Interviewer: The target is a DUF1801 domain-containing protein from Burkholderiales.

Target sequence: MPATYAAIKRAVIDVVDDFASKDDVVDNYKPSGGKLYDAKTKLITLYINDPVLAMMPIRFNKALRKVAGSGWKNVGSLDLMKKKTIGDLIKLACSAAKVTVSAGEPT

Starting nanobody, numbered sequentially along its chain: DVQLVESGGGLVQAGGSLRLSCAASGFTIGLHIMYWGRQAPGKGREWVSGISGRGGITAYASSVKGRFTISRDNAKNTLYLQMNNLKPEDTALYYCVKKGNRKKDRDRPGRGGDYWGQGTQVTVSS

In silico complex, binder last:
């Protein structure tokens, strides 16, 4: 099944929300509608900085592989640590999935 | 109230070892991403090593990888940093840090941010 920008965006946002909401082991927060975050959201405002990004690859690759399929190229800590916004992560994920981002698809 | 108390710092010769401890109270560290940061004289704060809530995922700054080992004992509510082959450039005030939580910050602004302890001094002589 070919990957889509929408599926990749959703998967990235879900991973980000998991790492932003780590303080809730019993009841993992599930954002309503998924519109709470957008491509311009700065990762630091979600307390996602370099040490957190450096720990993200296993969860990031696992989640994105599910939606991107066999074409997914794993990313490493160095790919993730320099990212500042959710859009930066979406762009990285689209590149790793070989998905072209169209005009009007925010990154 | 959240409290992080670092200990185990001291003066050590280059090549030596130290083990830092961080005793946490007011929260359960097993539910949180934790990390060590440090601040050398005249420099900004930098991260050193991080560990996931369950302890299965660790990360290290390139300057300490292979020499430092982060660990946690969730039953003792304590975070550790084993520092081997210490170098003069490791001289710094070392902080235990609790990662901020966006969910808590939403309801109580300023209370969900990264929480830094008071620090423990590590001095490495040549």
């Amino acid at each position: 099944m070919p990957a889509t920008y929408a599926a990749i965006k959703r998967a990235v946002i879900d991973v980000v929300d998991d790492f932003a909401s780590k303080d809730d082991v019993v009841d993992n927060y599930k954002p309503s509608g998924g519109k709470l975050y957008d491509a311009k959201t700065k990762l630091i405002t979600l307390y996602i900085n370099d040490p957190v990004l450096a720990m993200m690859p296993i969860r990031f690759n696992k989640a994105l592989r599910k939606v991107a399929g066999s074409g997914w190229k794993n990313v490493g800590s160095l790919d993730l640590m320099k990212k500042k916004t959710i859009g930066d992560l979406i762009k990285l994920a689209c590149s790793a999935a070989k998905v072209t981002v169209s005009a009007g698809e925010p990154t | 109230d959240v409290q992080l108390v670092e200990s185990g710092g001291g003066l050590v010769q280059a090549g030596g070892s130290l083990r830092l401890s961080c005793a946490a109270s007011g929260f359960t560290i097993g539910l949180h991403i934790m990390y060590w940061g440090r601040q050398a004289p005249g420099k900004g704060r930098e991260w050193v090593s991080g560990i996931s809530g369950r302890g299965g995922i660790t990360a290290y700054a390139s300057s300490v990888k292979g020499r430092f080992t982060i660990s946690r004992d969730n039953a003792k509510n304590t975070l550790y940093l084993q520092m081997n082959n210490l170098k003069p450039e490791d001289t710094a005030l070392y902080y235990c840090v609790k990662k901020g939580n966006r969910k808590k910050d939403r309801d109580r602004p300023g209370r969900g941010g990264d929480y830094w302890g008071q620090g423990t001094q590590v001095t490495v002589s040549s």

Designer: However plausible they seem, all the structures and binding effects here are predictions, not measurements.

Interviewer: The first candidate is K99Q, in the binder's CDR3. The lysine hydrogen-bonds to the backbone of target F19 and lies against target Y47 and V52. Does the change hurt binding?

Designer: No, it is predicted to help, and becomes the running best. Glutamine hydrogen-bonds to the target backbone at both F19 and Y47, and rests against S21 and Y47. Its amide can donate and accept hydrogen bonds, which probably suits these loops. The pose also shifts: binder I57 reaches target R59, while binder K104 loses its salt bridge to target D23.

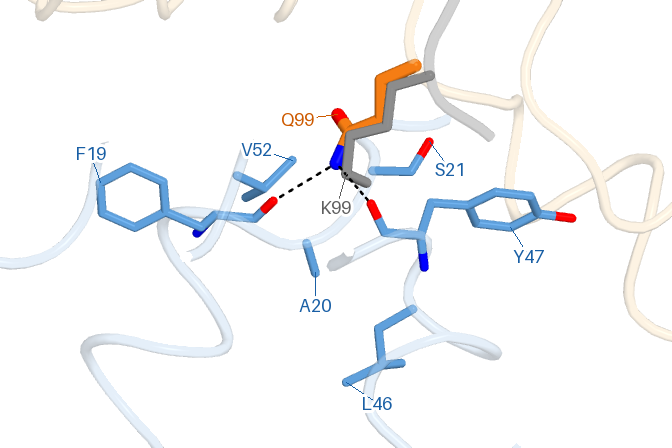
K99Q near target F19, S21 and Y47, with the old side chain gray, the new one orange and target residues blue. These views use one predicted model apiece and draw its polar contacts as dashes; the text follows the consensus of the predictions, so the two can differ.

Interviewer: In CDR2, I57 now sits against M55 and R59 on a target helix. What is the net effect of I57S?

Designer: A large predicted loss. Serine only grazes M55, and binder A59 loses contact with target A54. A small polar side chain probably cannot cover this greasy surface as isoleucine does.

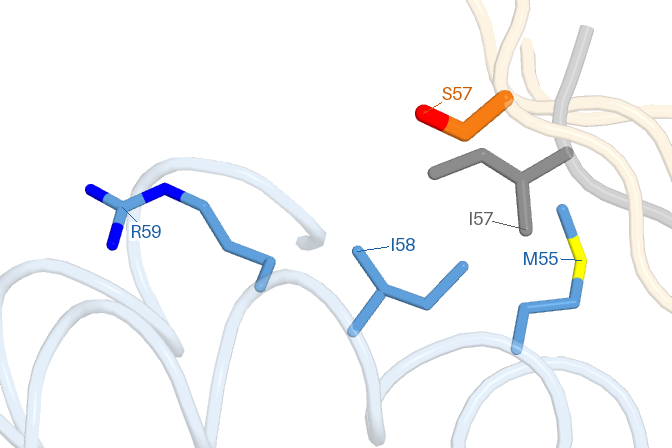
I57S with target M55, I58 and R59.

Interviewer: R102, in CDR3, leans on target Y47. Does the R102G variant bind less or more avidly than the running best?

Designer: More avidly, by prediction, so it is carried forward. Glycine makes no lasting contact, but binder N101 now meets target Y47 and binder H32 meets target K22, while G100 loses a backbone hydrogen bond to target S21. Removing the long side chain may let the loop settle more comfortably.

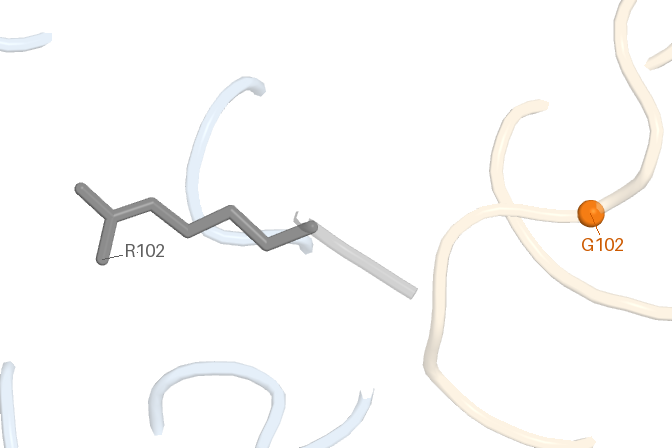
R102G, with the old binder laid onto the new pose and no target residue close enough to draw.

Interviewer: R111, also in CDR3, has no stable contact with the target. If I drop R111P from the panel, would I miss a better binder?

Designer: No, predicted binding declines sharply. Proline makes no stable contact either, and the losses appear elsewhere, including binder Y35's hydrogen bond to target N49 and I57's contact with target M55. Proline restricts the backbone and removes its amide hydrogen, so it may distort the loop.

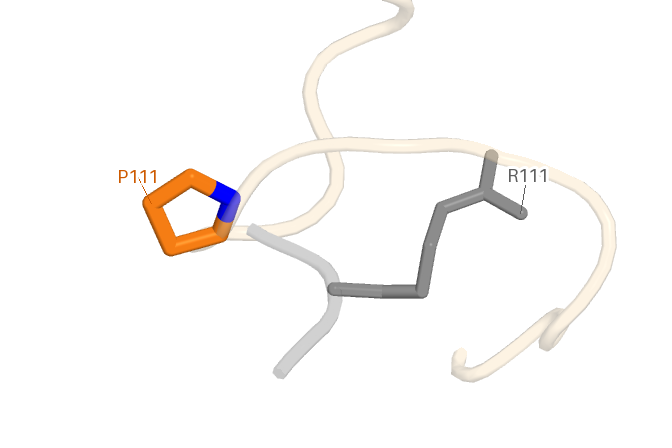
R111P, with the old binder laid onto the new pose and no target residue within drawing range.

Interviewer: G100 in CDR3 just brushes target S21, D23 and Y47. Should G100F be considered a downgrade?

Designer: Yes, a severe one in the predictions, with no reliable placement on the target. There may be no room for a ring here, or the loop may need a backbone shape that glycine allows.

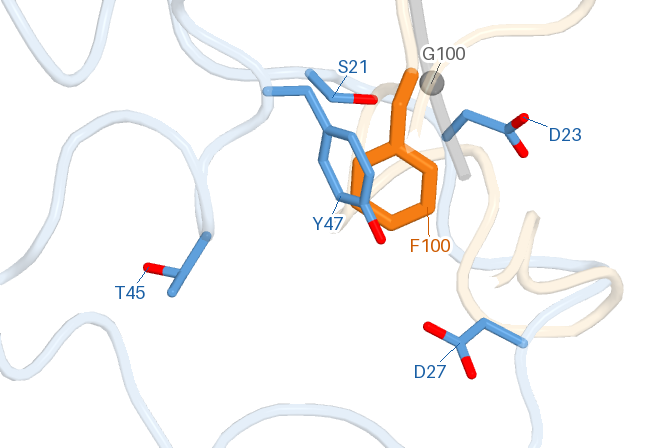
G100F laid onto the earlier design's pose, near target S21, D23 and Y47.

Interviewer: Q99 hydrogen-bonds to the backbone of target F19 and Y47. Does binding rise after Q99L?

Designer: No, it is predicted to fall steeply, and no convincing complex emerges. Leucine is similar in size, but its side chain cannot form hydrogen bonds, so it would probably leave those target backbone groups without a partner.

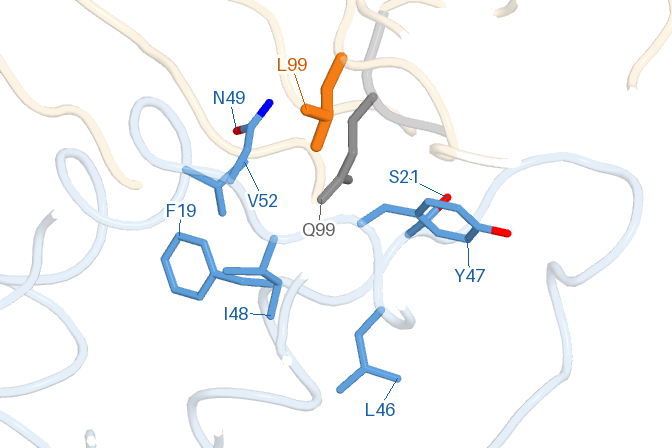
Q99L among target F19, S21, Y47 and V52.

Interviewer: G53, in CDR2, makes no consistent target contact. Does G53P hurt binding?

Designer: No, the prediction is that it helps, and it joins K99Q and R102G in the running best. Proline has no consistent contact either. Binder W47 gains contact with target D50, while binder R54 loses a backbone hydrogen bond to target R59. Proline may stiffen CDR2 in a useful shape, though the contacts alone don't explain the gain.

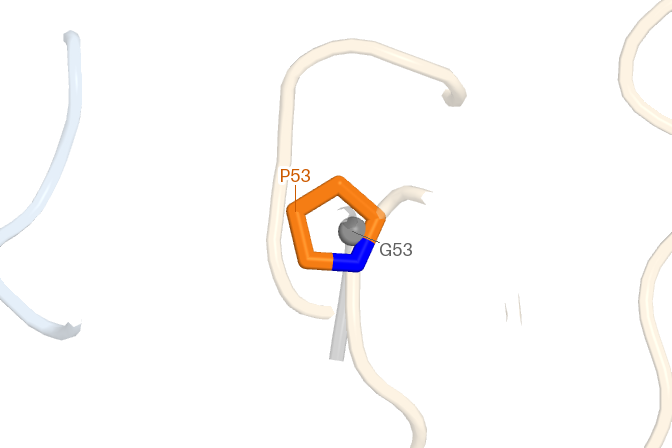
G53P, with no target residue near enough to be drawn.

Interviewer: D114, in CDR3, hydrogen-bonds to target N49. What is the net effect of D114W?

Designer: A heavy loss in predicted binding. The binder adopts a different pose, with tryptophan against target F19 and the bond to N49 gone. That hydrophobic contact apparently cannot replace a polar link that helps position the binder.

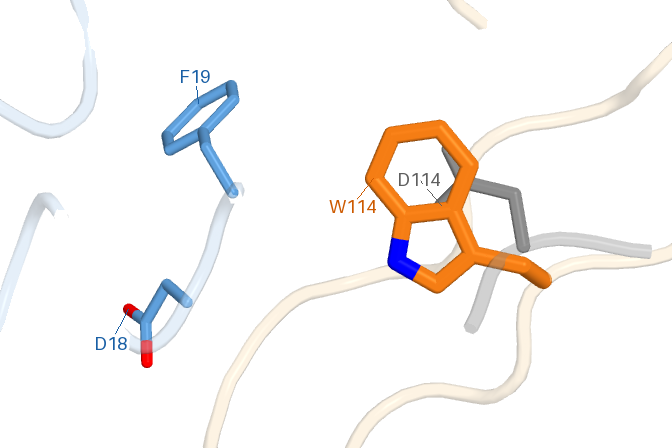
D114W near target D18 and F19, with the old binder laid onto the new pose.

Interviewer: D114Q puts an amide in place of that same partner of target N49. Does it bind less or more avidly?

Designer: Much less avidly, as modelled. The pose is again different, and glutamine hydrogen-bonds to the backbone of target F19 instead. Polarity alone seems insufficient; aspartate's shorter reach or its charge may matter.

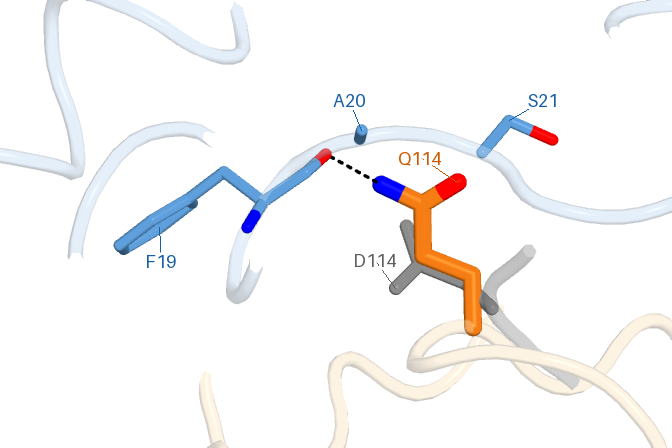
D114Q near target F19, A20 and S21, with the old binder laid onto the new pose.

Interviewer: In the current running best, R111 forms a salt bridge with target D27. Would dropping R111N mean missing a better binder?

Designer: No, it is expected to bind about the same, so arginine stays. Asparagine has no persistent target contact, which suggests the bridge adds little. Salt bridges exposed to water often do.

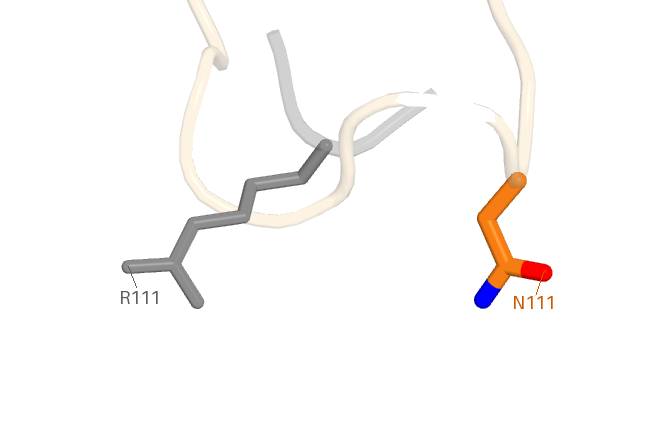
R111N, with the old binder laid onto the new pose and no target residue close enough to show.

Interviewer: R111K keeps the positive charge of the residue paired with target D27. Is it a downgrade?

Designer: No, essentially a lateral move in the predictions, and it is not adopted. Lysine loses the bridge and only skims target Y47. With both asparagine and lysine tolerated, the trouble with proline probably lies in the backbone.

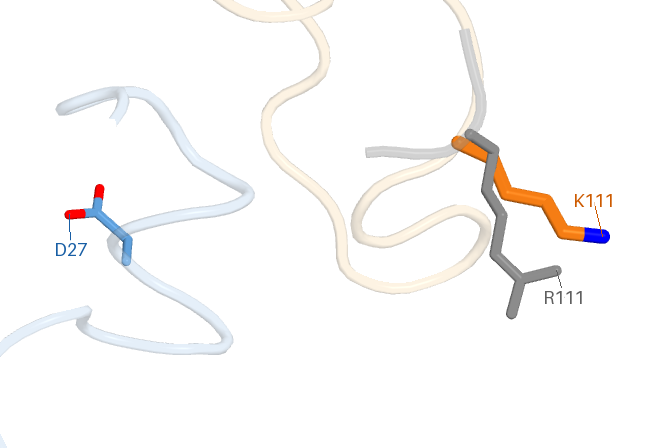
R111K with target D27.

Interviewer: Back to D114 and its hydrogen bond to target N49. Does binding rise after D114F?

Designer: No, computed binding falls a long way. Phenylalanine lies against target Y47 and N49 but cannot keep the hydrogen bond. The pose shifts, and binder W47 loses target D50. All three replacements give up the bond to N49 and move the binder, which points to aspartate as an anchor.

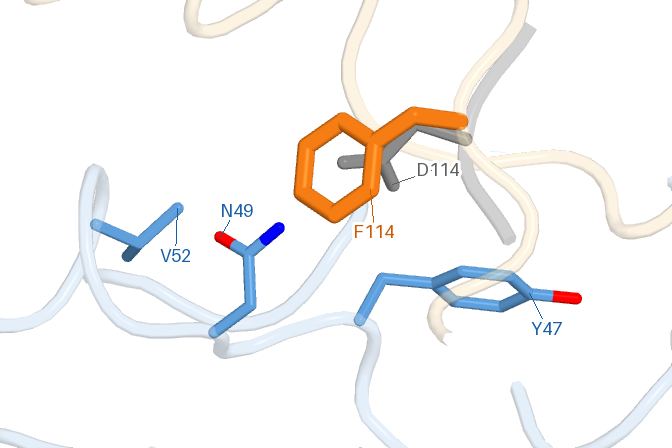
D114F beside target Y47, N49 and V52.

Interviewer: Q99Y puts an aromatic ring with a hydroxyl where glutamine bonds to the backbone of target F19 and Y47. Does it hurt binding?

Designer: Yes, it is predicted to hurt badly, leaving no trustworthy pose. Tyrosine can form hydrogen bonds, but its hydroxyl sits beyond a large, rigid ring and probably cannot reproduce the amide's geometry.

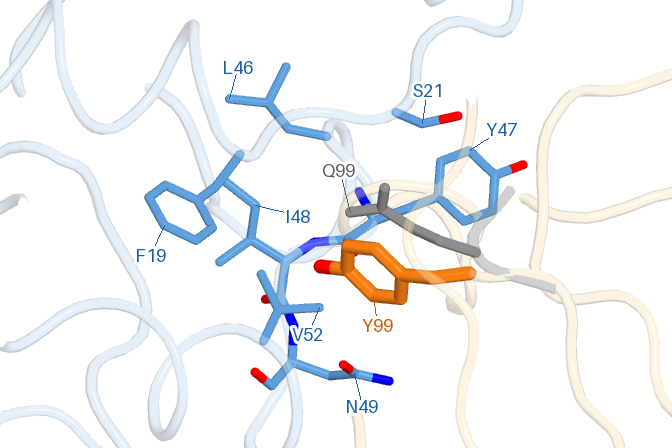
Q99Y laid onto the earlier design's pose, near target F19, S21 and Y47.

Interviewer: G100 lightly contacts target S21, D23 and Y47. What is the net effect of G100R?

Designer: A major predicted loss, without a dependable binding position. Arginine might seem a match for the acidic D23, yet it fares as poorly as phenylalanine. Limited space or a need for glycine's flexibility would explain both.

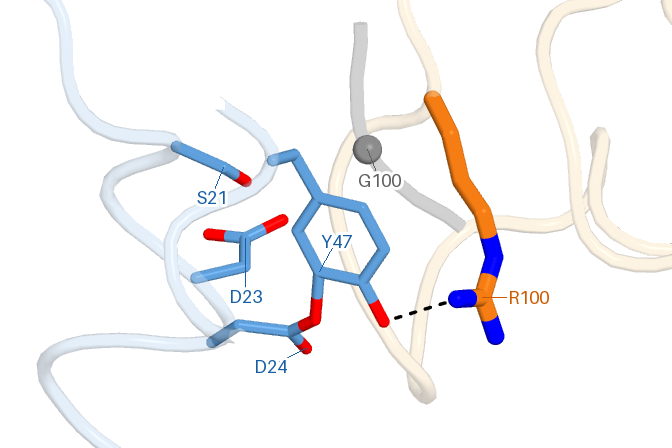
G100R near target S21, D23, D24 and Y47.

Interviewer: Q99L comes up again, now with G53P present, replacing the glutamine that bonds to target F19 and Y47. Less or more avid?

Designer: Far less avid in the model, and again no pose is credible. The proline in CDR2 does not appear to relieve the dependence on those hydrogen bonds.

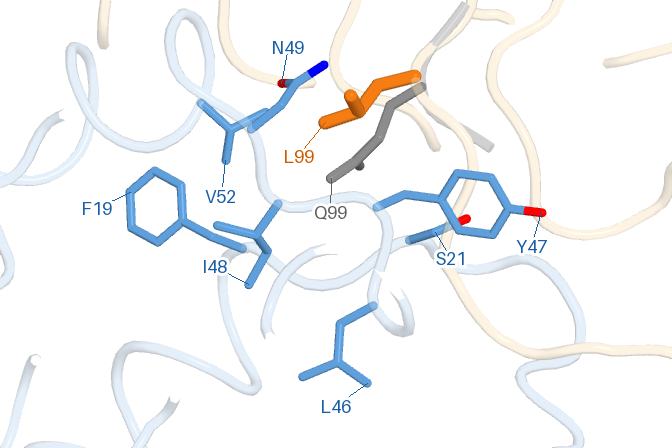
Q99L laid onto the earlier design's pose, among target F19, S21, Y47 and V52.

Interviewer: G113, in CDR3, makes only glancing contact with target Y47. Would I miss a better binder by dropping G113N?

Designer: No, expected binding declines greatly. Asparagine finds no lasting partner on the target, and the contacts don't account for so large a loss. A side chain here might disturb the loop beside binder D114.

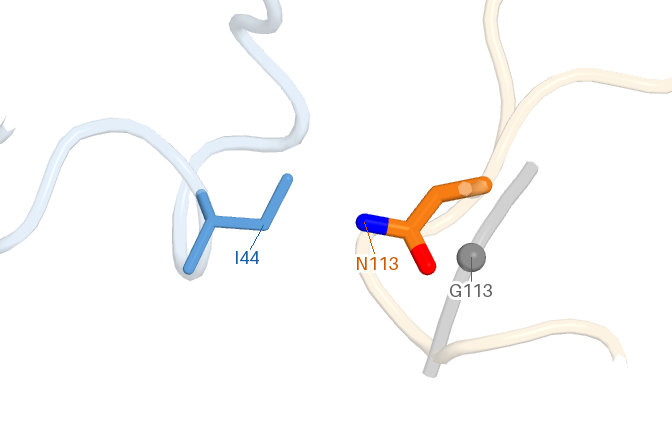
G113N with target I44.

Interviewer: P109, in CDR3, rests on target V26. Should P109F count as a downgrade?

Designer: Yes, a large predicted downgrade, and the binder's placement becomes uncertain. Both residues are nonpolar, so proline's compact shape or its restraint on the backbone is probably what matters.

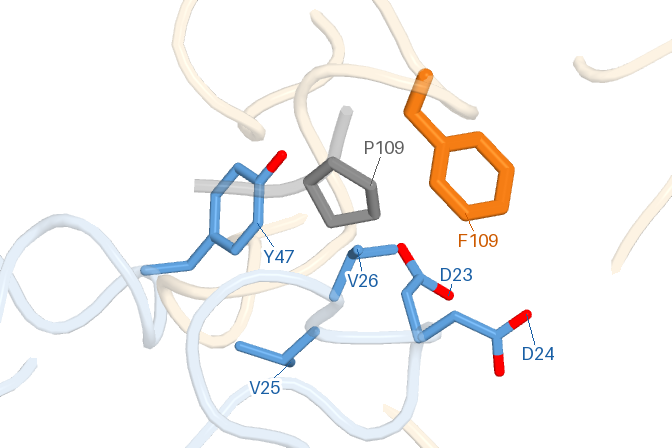
P109F laid onto the earlier design's pose, near target D24, V25, V26 and Y47.

Interviewer: S52, in CDR2, is in faint contact with target M55. Does binding rise after S52D?

Designer: No, predicted binding stays about flat, and serine remains. Aspartate does form a salt bridge with target R59, but the cost of drawing charged groups out of water may cancel the benefit.

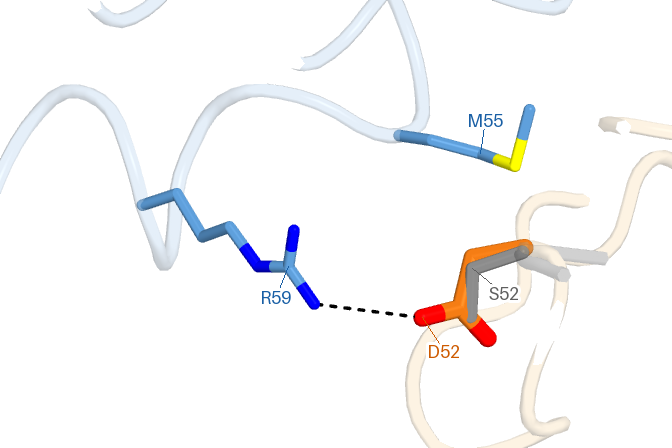
S52D with target M55 and R59.

Interviewer: L31, in CDR1, scarcely reaches target K22. Does L31S hurt binding?

Designer: No, modelled binding is essentially unchanged, and the running best stands. Serine has the same slight contact with K22, so this position seems peripheral.

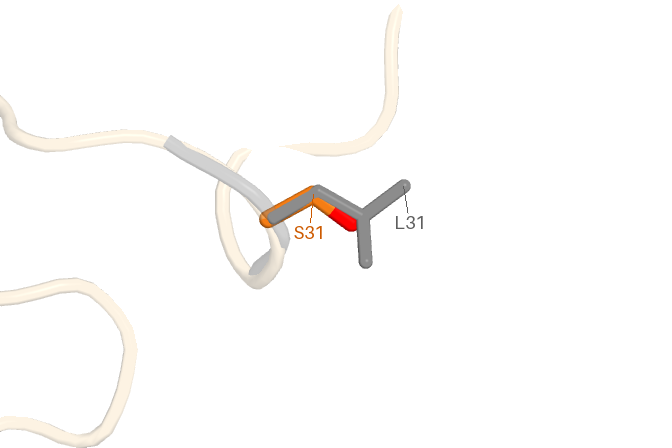
L31S, with no target residue close enough to be drawn.

Interviewer: Which design comes out best overall?

Designer: The one carrying G53P/K99Q/R102G. It is predicted to bind far better than the start, with a confidently modelled interface.

Its sequence is: DVQLVESGGGLVQAGGSLRLSCAASGFTIGLHIMYWGRQAPGKGREWVSGISPRGGITAYASSVKGRFTISRDNAKNTLYLQMNNLKPEDTALYYCVKQGNGKKDRDRPGRGGDYWGQGTQVTVSS

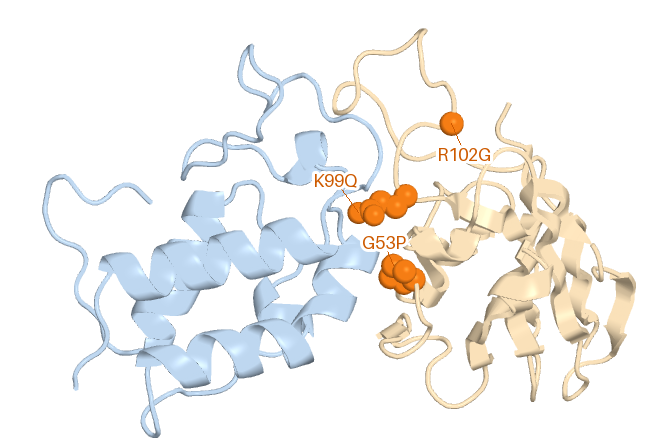
The whole final complex, with the target pale blue, the binder pale orange and side chains that differ from the start as orange spheres.

Interviewer: What does this target want from a binder?

Designer: The predictions favor precise polar contacts on its loops and nonpolar cover on its helical surface. On the polar side, that means glutamine at binder position 99, bonding to the backbone of target F19 and Y47, and aspartate at 114, bonding to target N49. Binder Y35 also bonds to N49, while binder K98 and N101 engage target D23.

On the helical side, a hydrophobic residue such as I57 is favored against target M55 and R59. Binder I33, W47 and A59 help cover the stretch from target P51 to M55, although no candidate tests them.

Loop shape appears to matter too: the predictions favor glycine at binder positions 100, 102 and 113, and proline at 53 and 109. Positions 31, 52 and 111 allow some latitude, and salt bridges to target D27 or R59 bring little predicted benefit. They argue against leucine or tyrosine at 99, bulk at 100 or 109, serine at 57, proline at 111, asparagine at 113, and giving up D114's hydrogen bond to target N49.